The starting design was an antibody Fv directed at bacterial universal stress protein G. Every structure and binding effect described here was computed, and nothing was measured.

Target sequence: MYKTIIMPVDVFEMELSDKAIRHAEFLAQQDGVIHLLHVLPGSASMSLHRFAADVRRFEEHLQHEAETRLQTMVGHFSIDPSRIKTHVRFGSVRDVVNEMAKSWMRMSW

Starting design: VH: QVQLVQSGAEVKKPGASVKVSCKASGYIVIFYYMHWVRQAPGQGLEWMGRISIYLGKIKYAPRLQDRVTMTRDTSTSTVYMELSSLRSEDTAVYYCARTDVNLESDYWGQGTTVTVSS VL: DVVMTQSPLSLPVTLGQPASISCKSSQSLLNLLNEMLLHWFQQRPGQSPRRLIYKASNRASGVPDRFSGSGSGTDFTLKISRVEAEDVGVYYCMQSLKSPITFGQGTRLEIK

A model of the two together, with the target as the first chain:
């Protein structure tokens, strides 16, 4: 956990700075892993049943674009790229971060 | 092709509110951002804010955030911009604009003239 | 707010001659995707604006190749290689890196 950094990013609005990248690298120290995470809201809560196929194609397109943009951002880090993982998830940022943290945390109570 | 059709011209008194609609013809579901931009007579362009339908995000220009509200109705493919506490300096043409995902083209409404006079 | 400064504000040009418009931003417009988030718009008399150039140097769909954009960081230029009568209007640069989105003051291009 203490060497695992979850860095939520919005690759479509892109207000992230070099300072934020350097800070994440500082927190990761010598052997930590940085997880770049983009969370899309998903369409499950929208009553768009009549347009479900169009919405699914749109979400697939957004997921692909987000994955590509996250990979481009890896090149702005100075640490070994193998220490940077990228994730695109659907849902809320809070829920996704909590789920990821549970899977890695030493706090298995 | 996508067209954005705005509601008609409005004449308002100071202190009133105005609500301008922007309806997308054709493709009704997915657009990345809808922006509102205004232009006072003989002046340049001022960004008022944007709404992301799919991402559920709204941003307002700080200068207007206390008076502007943007909403949407996905069933009619319509976005609304409401400006309250109108002043004479709010007299302008109000545009809605949609940028496609690739940024290779954009779509602008025809503009809505709002006149605020006493 | 990112301040966008255009020059000149008024640009009389002879038909068939080149035109050049400068736009300077108060801070770098480069994002983490290595994109320059500077865009150019044209507003012909009585019309809505339209995008000419996106991300500093890419022509938007349907824009003639006599229009070109260049620059990086804080200094950007829009060029028209040969001005035509239909190019009369006001040209705006716009940055989309930081909220609020901001425009330059506009450059009025006129045929003299």
């Amino acid at each position: 956990m203490y060497k695992t950094i979850i860095m939520p990013v919005d690759v479509f609005e892109m207000e992230l700075s070099d300072k934020a990248i350097r800070h994440a690298e500082f927190l990761a120290q010598q052997d930590g892993v940085i997880h770049l995470l983009h969370v899309l809201p998903g369409s499950a809560s929208m009553s768009l049943h009549r347009f479900a196929a169009d919405v699914r194609r749109f979400e697939e397109h957004l997921q692909h674009e987000a994955e590509t943009r996250l990979q481009t951002m890896v090149g702005h880090f100075s640490i070994d790229p193998s220490r940077i993982k990228t994730h695109v998830r659907f849902g809320s940022v809070r829920d996704v971060v909590n789920e990821m943290a549970k899977s890695w945390m030493r706090m298995s109570w | 092709q996508v067209q954005l059709v705005q509601s008609g011209a409005e004449v308002k008194k100071p202190g009133a509110s105005v609500k301008v609609s922007c309806k997308a013809s054709g493709y009704i579901v997915i657009f990345y951002y809808m922006h509102w931009v205004r232009q006072a007579p003989g002046q340049g362009l001022e960004w008022m804010g944007r709404i992301s339908i799919y991402l559920g995000k709204i941003k307002y220009a700080p200068r207007l955030q206390d008076r502007v509200t943007m909403t949407r109705d996905t069933s009619t493919s319509t976005v609304y911009m409401e400006l309250s506490s109108l002043r004479s300096e709010d007299t302008a043409v109000y545009y809605c604009a949609r940028t496609d995902v690739n940024l290779e083209s954009d779509y602008w409404g025809q503009g809505t003239t709002v006149t605020v006079s006493s | 707010d990112v301040v966008m400064t255009q020059s000149p504000l008024s640009l009389p040009v002879t038909l068939g001659q080149p035109a050049s418009i400068s736009c300077k931003s108060s801070q770098s417009l480069l994002n983490l995707l290595n994109e320059m988030l500077l865009h150019w718009f044209q507003q012909r008399p009585g019309q809505s604006p339209r995008r000419l150039i996106y991300k500093a140097s890419n022509r938007a769909s349907g824009v003639p190749d006599r229009f070109s954009g260049s620059g990086s960081g804080t200094d950007f230029t829009l060029k028209i290689s040969r001005v035509e009568a239909e190019d009369v209007g006001v040209y705006y640069c716009m940055q989309s890196l930081k909220s609020p989105i901001t425009f330059g003051q506009g450059t009025r291009l006129e045929i003299k």

Residues are numbered sequentially along each chain, without an antibody numbering scheme, and binder residues are marked heavy or light.

In the starting model, CDR-H2 placed heavy Y54 among target P41, M46, F58, E59 and L62. Heavy R50 and K59 formed salt bridges with E13 in an acidic target loop, heavy Y33 hydrogen-bonded to the same residue, and heavy K57 paired with target D10. In CDR-H1, heavy I28 rested against target F51. From CDR-L1, light L32 and L33 covered target M14, L16, I21, R69, T72 and H76, while light N34 hydrogen-bonded to H76. This design was the first lead, and each variant was built from and compared with the current lead.

## Heavy position 55: L to N

The first variant changed L to N at position 55 of the heavy chain, in CDR-H2, where leucine only grazed target L40 and P41. It scored below the starting design and was set aside. No reliable placement on the target emerged, so contacts could not explain the result, though a polar amide may have suited those nonpolar neighbours less well.

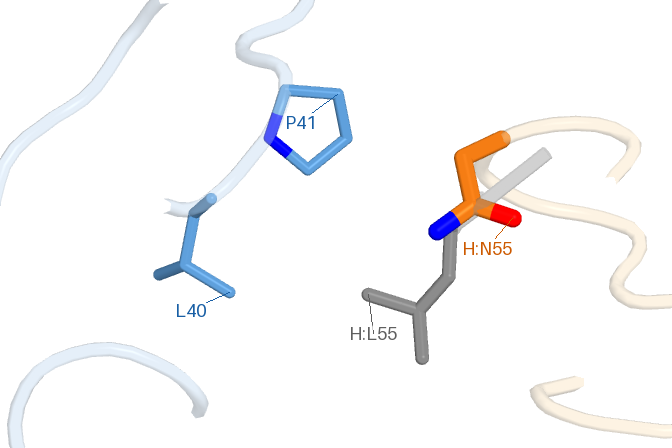
Heavy L to N at position 55, laid onto the earlier design's pose, with the old side chain in gray, the new one in orange and target L40 and P41 in blue. Each close-up shows one of several predicted models, with close polar atoms joined by dashes; the text goes by what most predictions agree on, which may be fewer bonds.

## Heavy position 54: Y to L

Heavy Y54 lay against target P41, M46 and the helical residues F58, E59 and L62, with a hydrogen bond to E59. Changing Y to L at position 54 brought a predicted loss, and the lead stood. The variant's position on the target was uncertain. Leucine is hydrophobic but has neither a broad ring nor a hydroxyl, so it probably matched this partly polar site less completely.

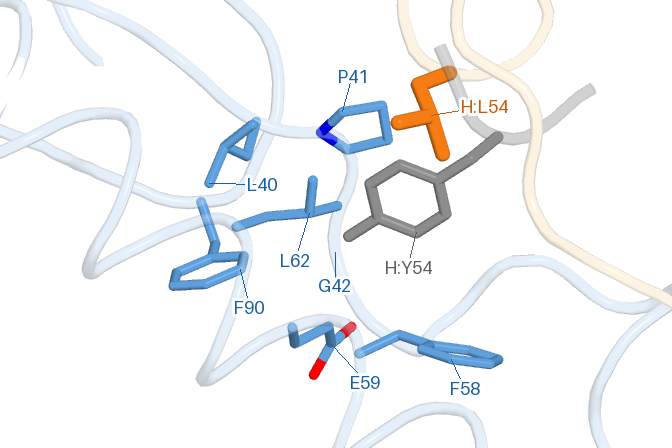
Heavy Y to L at position 54, shown with target residues including P41, F58, E59 and L62.

## Light position 33: L to S

In CDR-L1, the replacement was L to S at position 33, where the light-chain leucine touched target M14, R69 and T72. The variant scored below the current lead and was dropped. Its complex could not be modelled with confidence. Small, polar serine likely gave up the cover that leucine provided for the methionine and the carbon portions of the other two side chains.

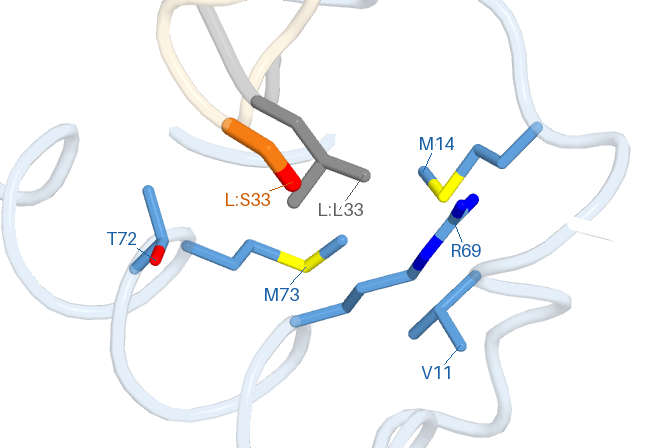
Light L to S at position 33, with target V11, M14, R69, T72 and M73.

## Light position 33: L to E

The same leucine, lying against target M14, R69 and T72, was next changed from L to E at position 33 of the light chain. The result was a predicted loss, and leucine stayed. Glutamate could in principle pair with target R69, but there was no dependable pose to show it. Together with the serine result, this suggested that the site preferred a nonpolar side chain despite the nearby charge.

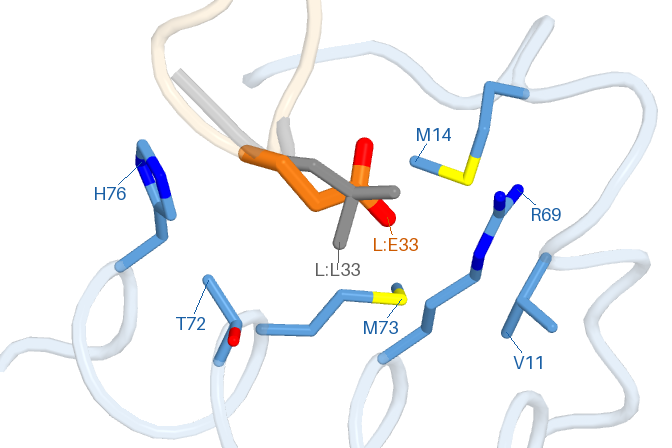
Light L to E at position 33, overlaid on the earlier design's pose, with target residues including M14, R69, T72 and H76.

## Heavy position 54: Y to F

Changing Y to F at position 54 of the heavy chain removed only the hydroxyl from the residue that hydrogen-bonded to target E59 and contacted P41, M46, F58 and L62. This scored below the current lead and was not kept. The binding arrangement was unresolved, but the comparison implied that the ring alone was insufficient, plausibly because the bond to E59 mattered.

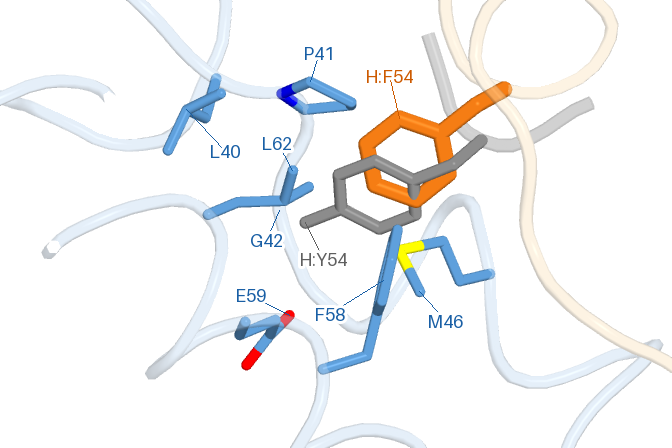
Heavy Y to F at position 54, among target residues including P41, M46, F58, E59 and L62.

## Heavy position 57: K to Y

Heavy K57, in CDR-H2, formed a salt bridge with target D10. A predicted loss followed the replacement of K to Y at position 57, so lysine was retained. The model gave no trustworthy view of the new contacts. A neutral ring cannot form that salt bridge and was probably a poorer partner for the acidic loop.

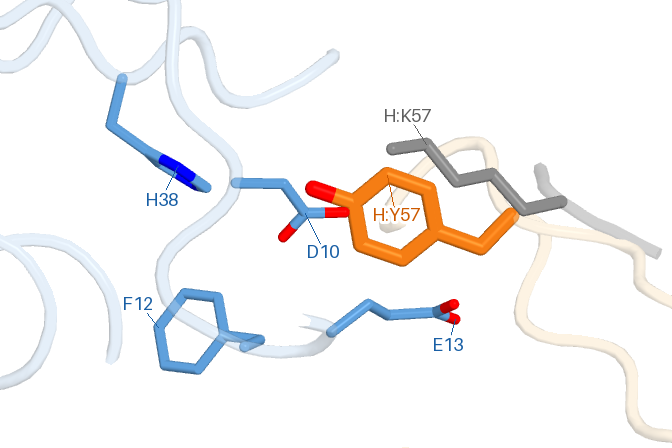
Heavy K to Y at position 57, with target D10, F12, E13 and H38.

## Heavy position 31: F to M

This variant changed F to M at position 31 of the heavy chain, a CDR-H1 site where phenylalanine had no consistent contact with the target. It scored above the starting design and became the current lead. Methionine settled against target D54 and F58, a turn apart on a helix. Its flexible, unbranched side chain could probably follow a surface that the rigid ring had not engaged.

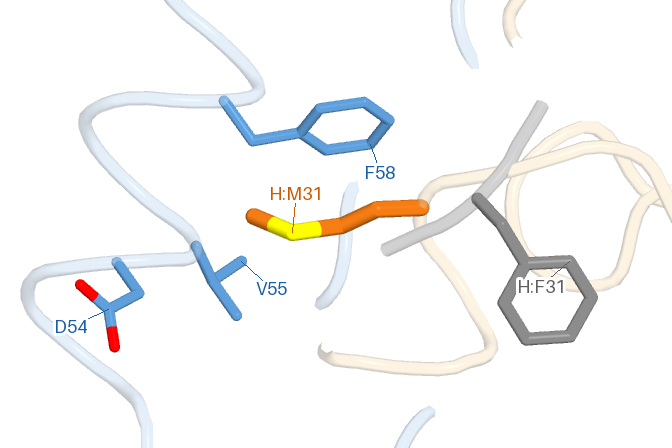
Heavy F to M at position 31, with target D54, V55 and F58.

## Heavy position 28: I to N

In the current lead, heavy I28 of CDR-H1 touched target F51 and D54. Replacing it, I to N at position 28, gave a large predicted gain, and the change was carried forward alongside heavy M31.

Asparagine hydrogen-bonded to the backbone of target L48 and R50 while lying against F51 and V55. Elsewhere, heavy Y32 met target F58 and heavy framework residue S75 met target H49, although heavy I30 lost its contact with target L48. Loops often expose backbone groups that an amide can bond to and isoleucine cannot. Such bonds likely helped seat CDR-H1 against this part of the target.

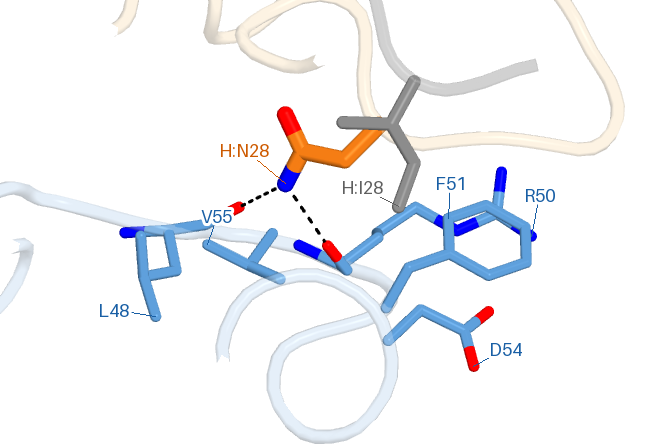
Heavy I to N at position 28, with target L48, R50, F51, D54 and V55.

## Light position 97: L to V

In CDR-L3, L to V at position 97 shortened a light-chain residue that had made no lasting contact with the target. The variant scored above the current lead and took its place, keeping both heavy-chain replacements. Valine only brushed target M14 and E15, but light S99 gained a backbone hydrogen bond to E15. The benefit may therefore have been indirect, with the smaller, beta-branched residue adjusting how the loop lay.

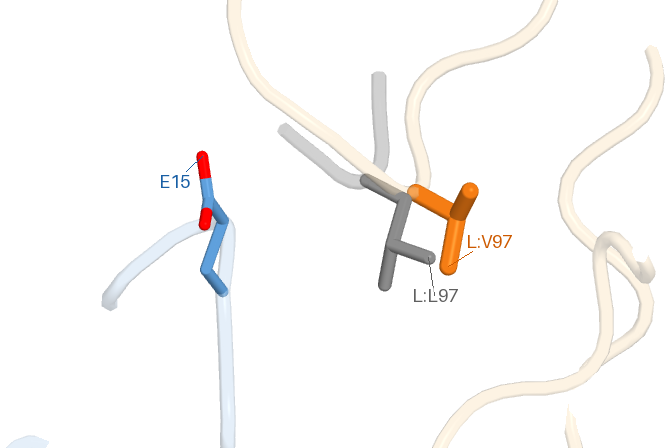
Light L to V at position 97, with target E15.

## Heavy position 26: G to M

Heavy G26, at the start of CDR-H1, made glancing contact with target F51. With G to M at position 26, the design scored far below the current lead, which was kept. Methionine found no stable partner, and heavy N28 lost both its bond to the target R50 backbone and its packing against F51 and V55. Adding a side chain seemed to disturb the loop arrangement that glycine allowed.

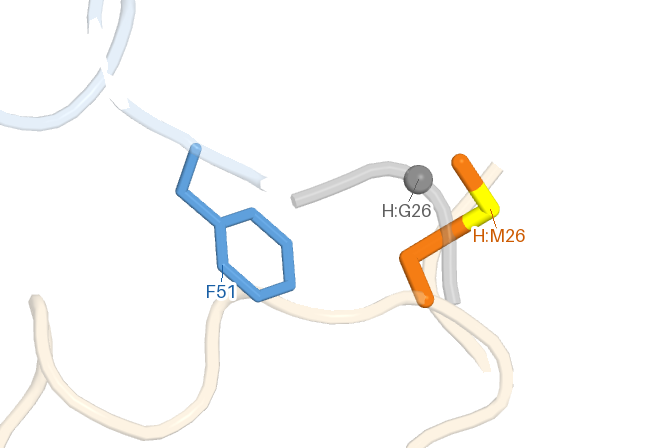
Heavy G to M at position 26, with target F51.

## Heavy position 57: K to R

The replacement K to R at position 57 of the heavy chain preserved the positive charge that paired with target D10. It produced a predicted loss and was not adopted. Arginine formed the same salt bridge, so the contacts did not account for the difference. Considered with the tyrosine variant, it hinted that lysine's shape mattered as well as its charge.

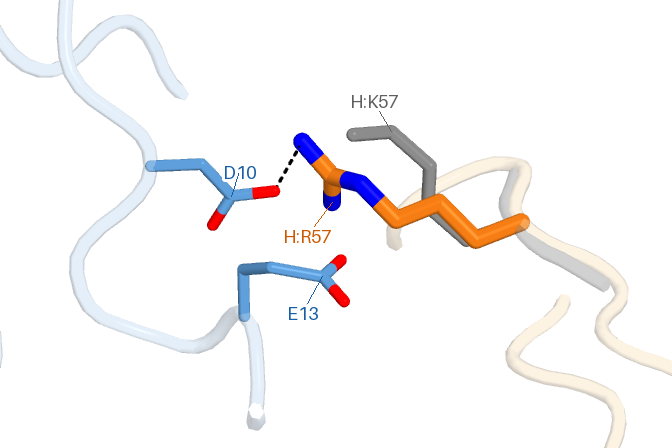
Heavy K to R at position 57, with target D10 and E13.

## Heavy position 26: G to L

Here the glycine that skimmed target F51 was changed from G to L at position 26 of the heavy chain. The predicted loss was large, and glycine remained. Leucine did pack against F51, and heavy I30 regained target L48. However, heavy N28 again lost its bond to the target R50 backbone and its contacts with F51 and V55. The added hydrophobic contacts apparently could not make up for an altered loop.

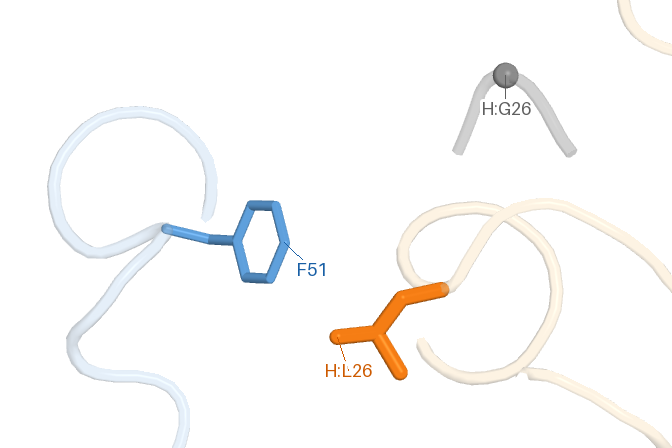
Heavy G to L at position 26, with the old binder laid onto the new pose beside target F51.

## Heavy position 54: Y to E

By this stage heavy Y54 contacted target P41, G42, S43, M46, F58, E59 and L62, hydrogen-bonding to E59 and the G42 backbone. The variant with Y to E at position 54 scored far below the current lead and was discarded. No convincing bound arrangement was obtained. Glutamate likely sacrificed the ring's packing while bringing a negative charge close to target E59. Like leucine and phenylalanine, it also lacked tyrosine's hydrogen-bond donor.

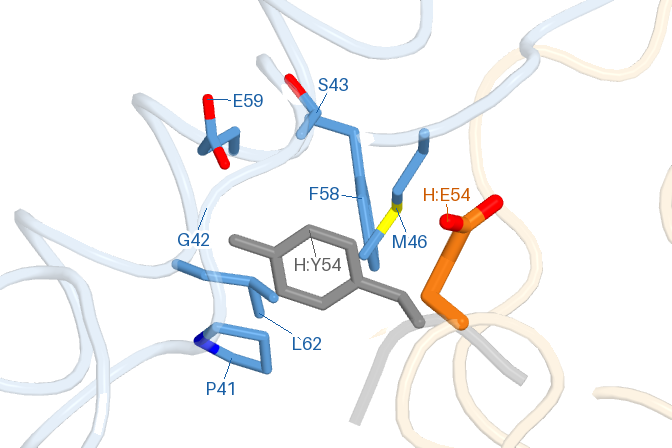
Heavy Y to E at position 54, superimposed on the earlier design's pose, with target P41, G42, S43, M46, F58, E59 and L62.

## Light position 98: K to N

Light K98, in CDR-L3, had only marginal contact with target M14 and E15. Changing K to N at position 98 left the design about level with the current lead, and it was not carried forward. Asparagine made no persistent contact, and the backbone hydrogen bond from light S99 to target E15 disappeared. Losing that bond at no clear cost cast doubt on it as the sole explanation for the predicted gain from light V97.

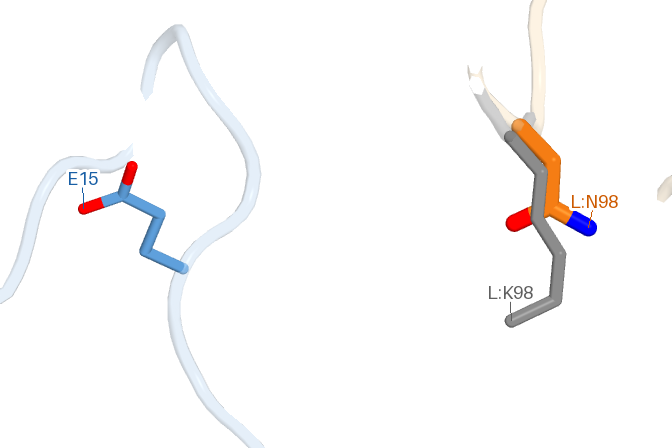
Light K to N at position 98, with target E15.

## Heavy position 31: M to Y

The next replacement was M to Y at position 31 of the heavy chain, where methionine now lay against target D54, V55 and F58. A large predicted loss left the lead unchanged. Tyrosine kept only the F58 contact, while heavy N28 lost its bond to the target R50 backbone and its packing with F51 and V55. As with the original phenylalanine, a rigid aromatic ring appeared to fit this helix face less well than methionine.

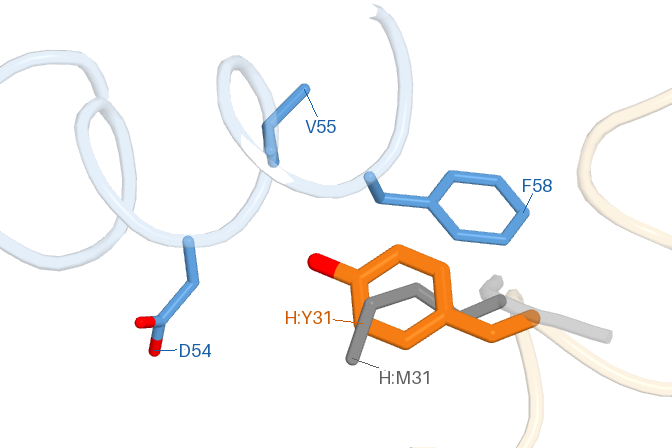
Heavy M to Y at position 31, with target D54, V55 and F58.

## Heavy position 26: G to Y

Changing G to Y at position 26 of the heavy chain put an aromatic ring where glycine had just reached target F51. This variant scored far below the current lead and was set aside. Tyrosine held no steady contact, heavy Y32 lost target F58, and heavy Y54 lost target S43. These losses differed from those with methionine or leucine, so the shared cause was probably a need for glycine's small size or backbone freedom.

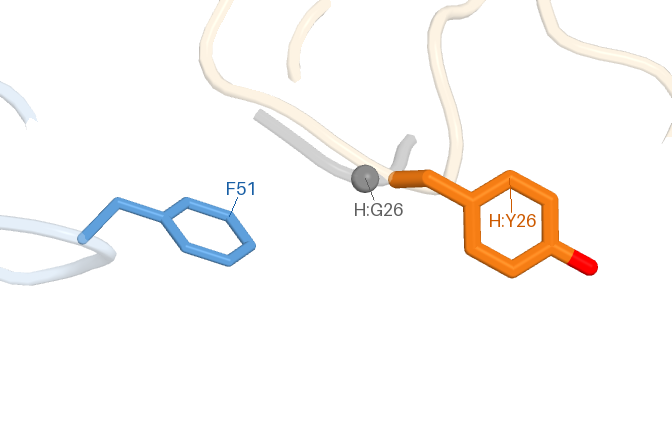
Heavy G to Y at position 26, with target F51.

## The final design and the target's preferences

The best design combined heavy F to M at position 31, heavy I to N at position 28 and light L to V at position 97. It scored far above the start, and its interface was predicted with confidence.

Final design: VH: QVQLVQSGAEVKKPGASVKVSCKASGYNVIMYYMHWVRQAPGQGLEWMGRISIYLGKIKYAPRLQDRVTMTRDTSTSTVYMELSSLRSEDTAVYYCARTDVNLESDYWGQGTTVTVSS VL: DVVMTQSPLSLPVTLGQPASISCKSSQSLLNLLNEMLLHWFQQRPGQSPRRLIYKASNRASGVPDRFSGSGSGTDFTLKISRVEAEDVGVYYCMQSVKSPITFGQGTRLEIK

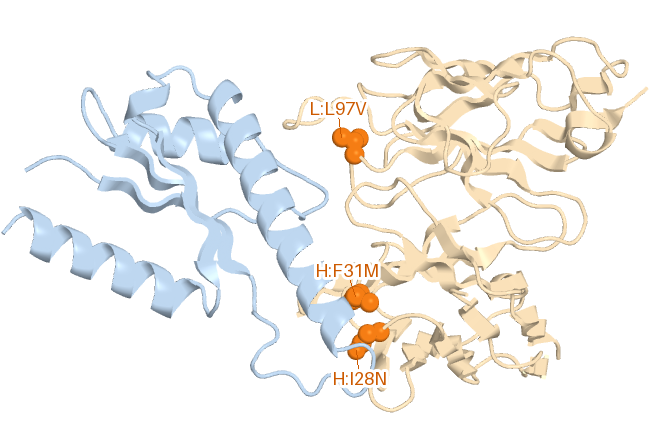
The whole final complex, with the target in pale blue, the binder in pale orange and the side chains that differ from the start as orange spheres.

The predictions favored a CDR-H1 that matched the target's loop and helix from L48 to F58. That meant an amide at heavy position 28 to bond with the target backbone, flexible methionine at heavy 31 against the helix, and glycine at heavy 26. In CDR-H2 they favored tyrosine at heavy 54, supplying both ring and hydroxyl, and lysine at heavy 57 opposite target D10. Leucine was preferred to the polar alternatives tried at heavy 55 and light 33, and valine to leucine at light 97. Light 98 tolerated asparagine.

Other modelled contacts were never tested by replacement. Heavy W47, heavy R50 and light I101 surrounded target M14, heavy K59 paired with target E13, heavy V101 and N102 hydrogen-bonded to target R69, and light L32 and N34 held target H76.

The predictions argued against bulky residues at heavy 26, aromatic rings at heavy 31, and glutamate at heavy 54 or light 33. Even conservative replacements at heavy 54 and 57 scored below the lead. Overall, they favored side chains that fitted their own patch of the target while leaving their neighbours' contacts in place, especially those of heavy N28.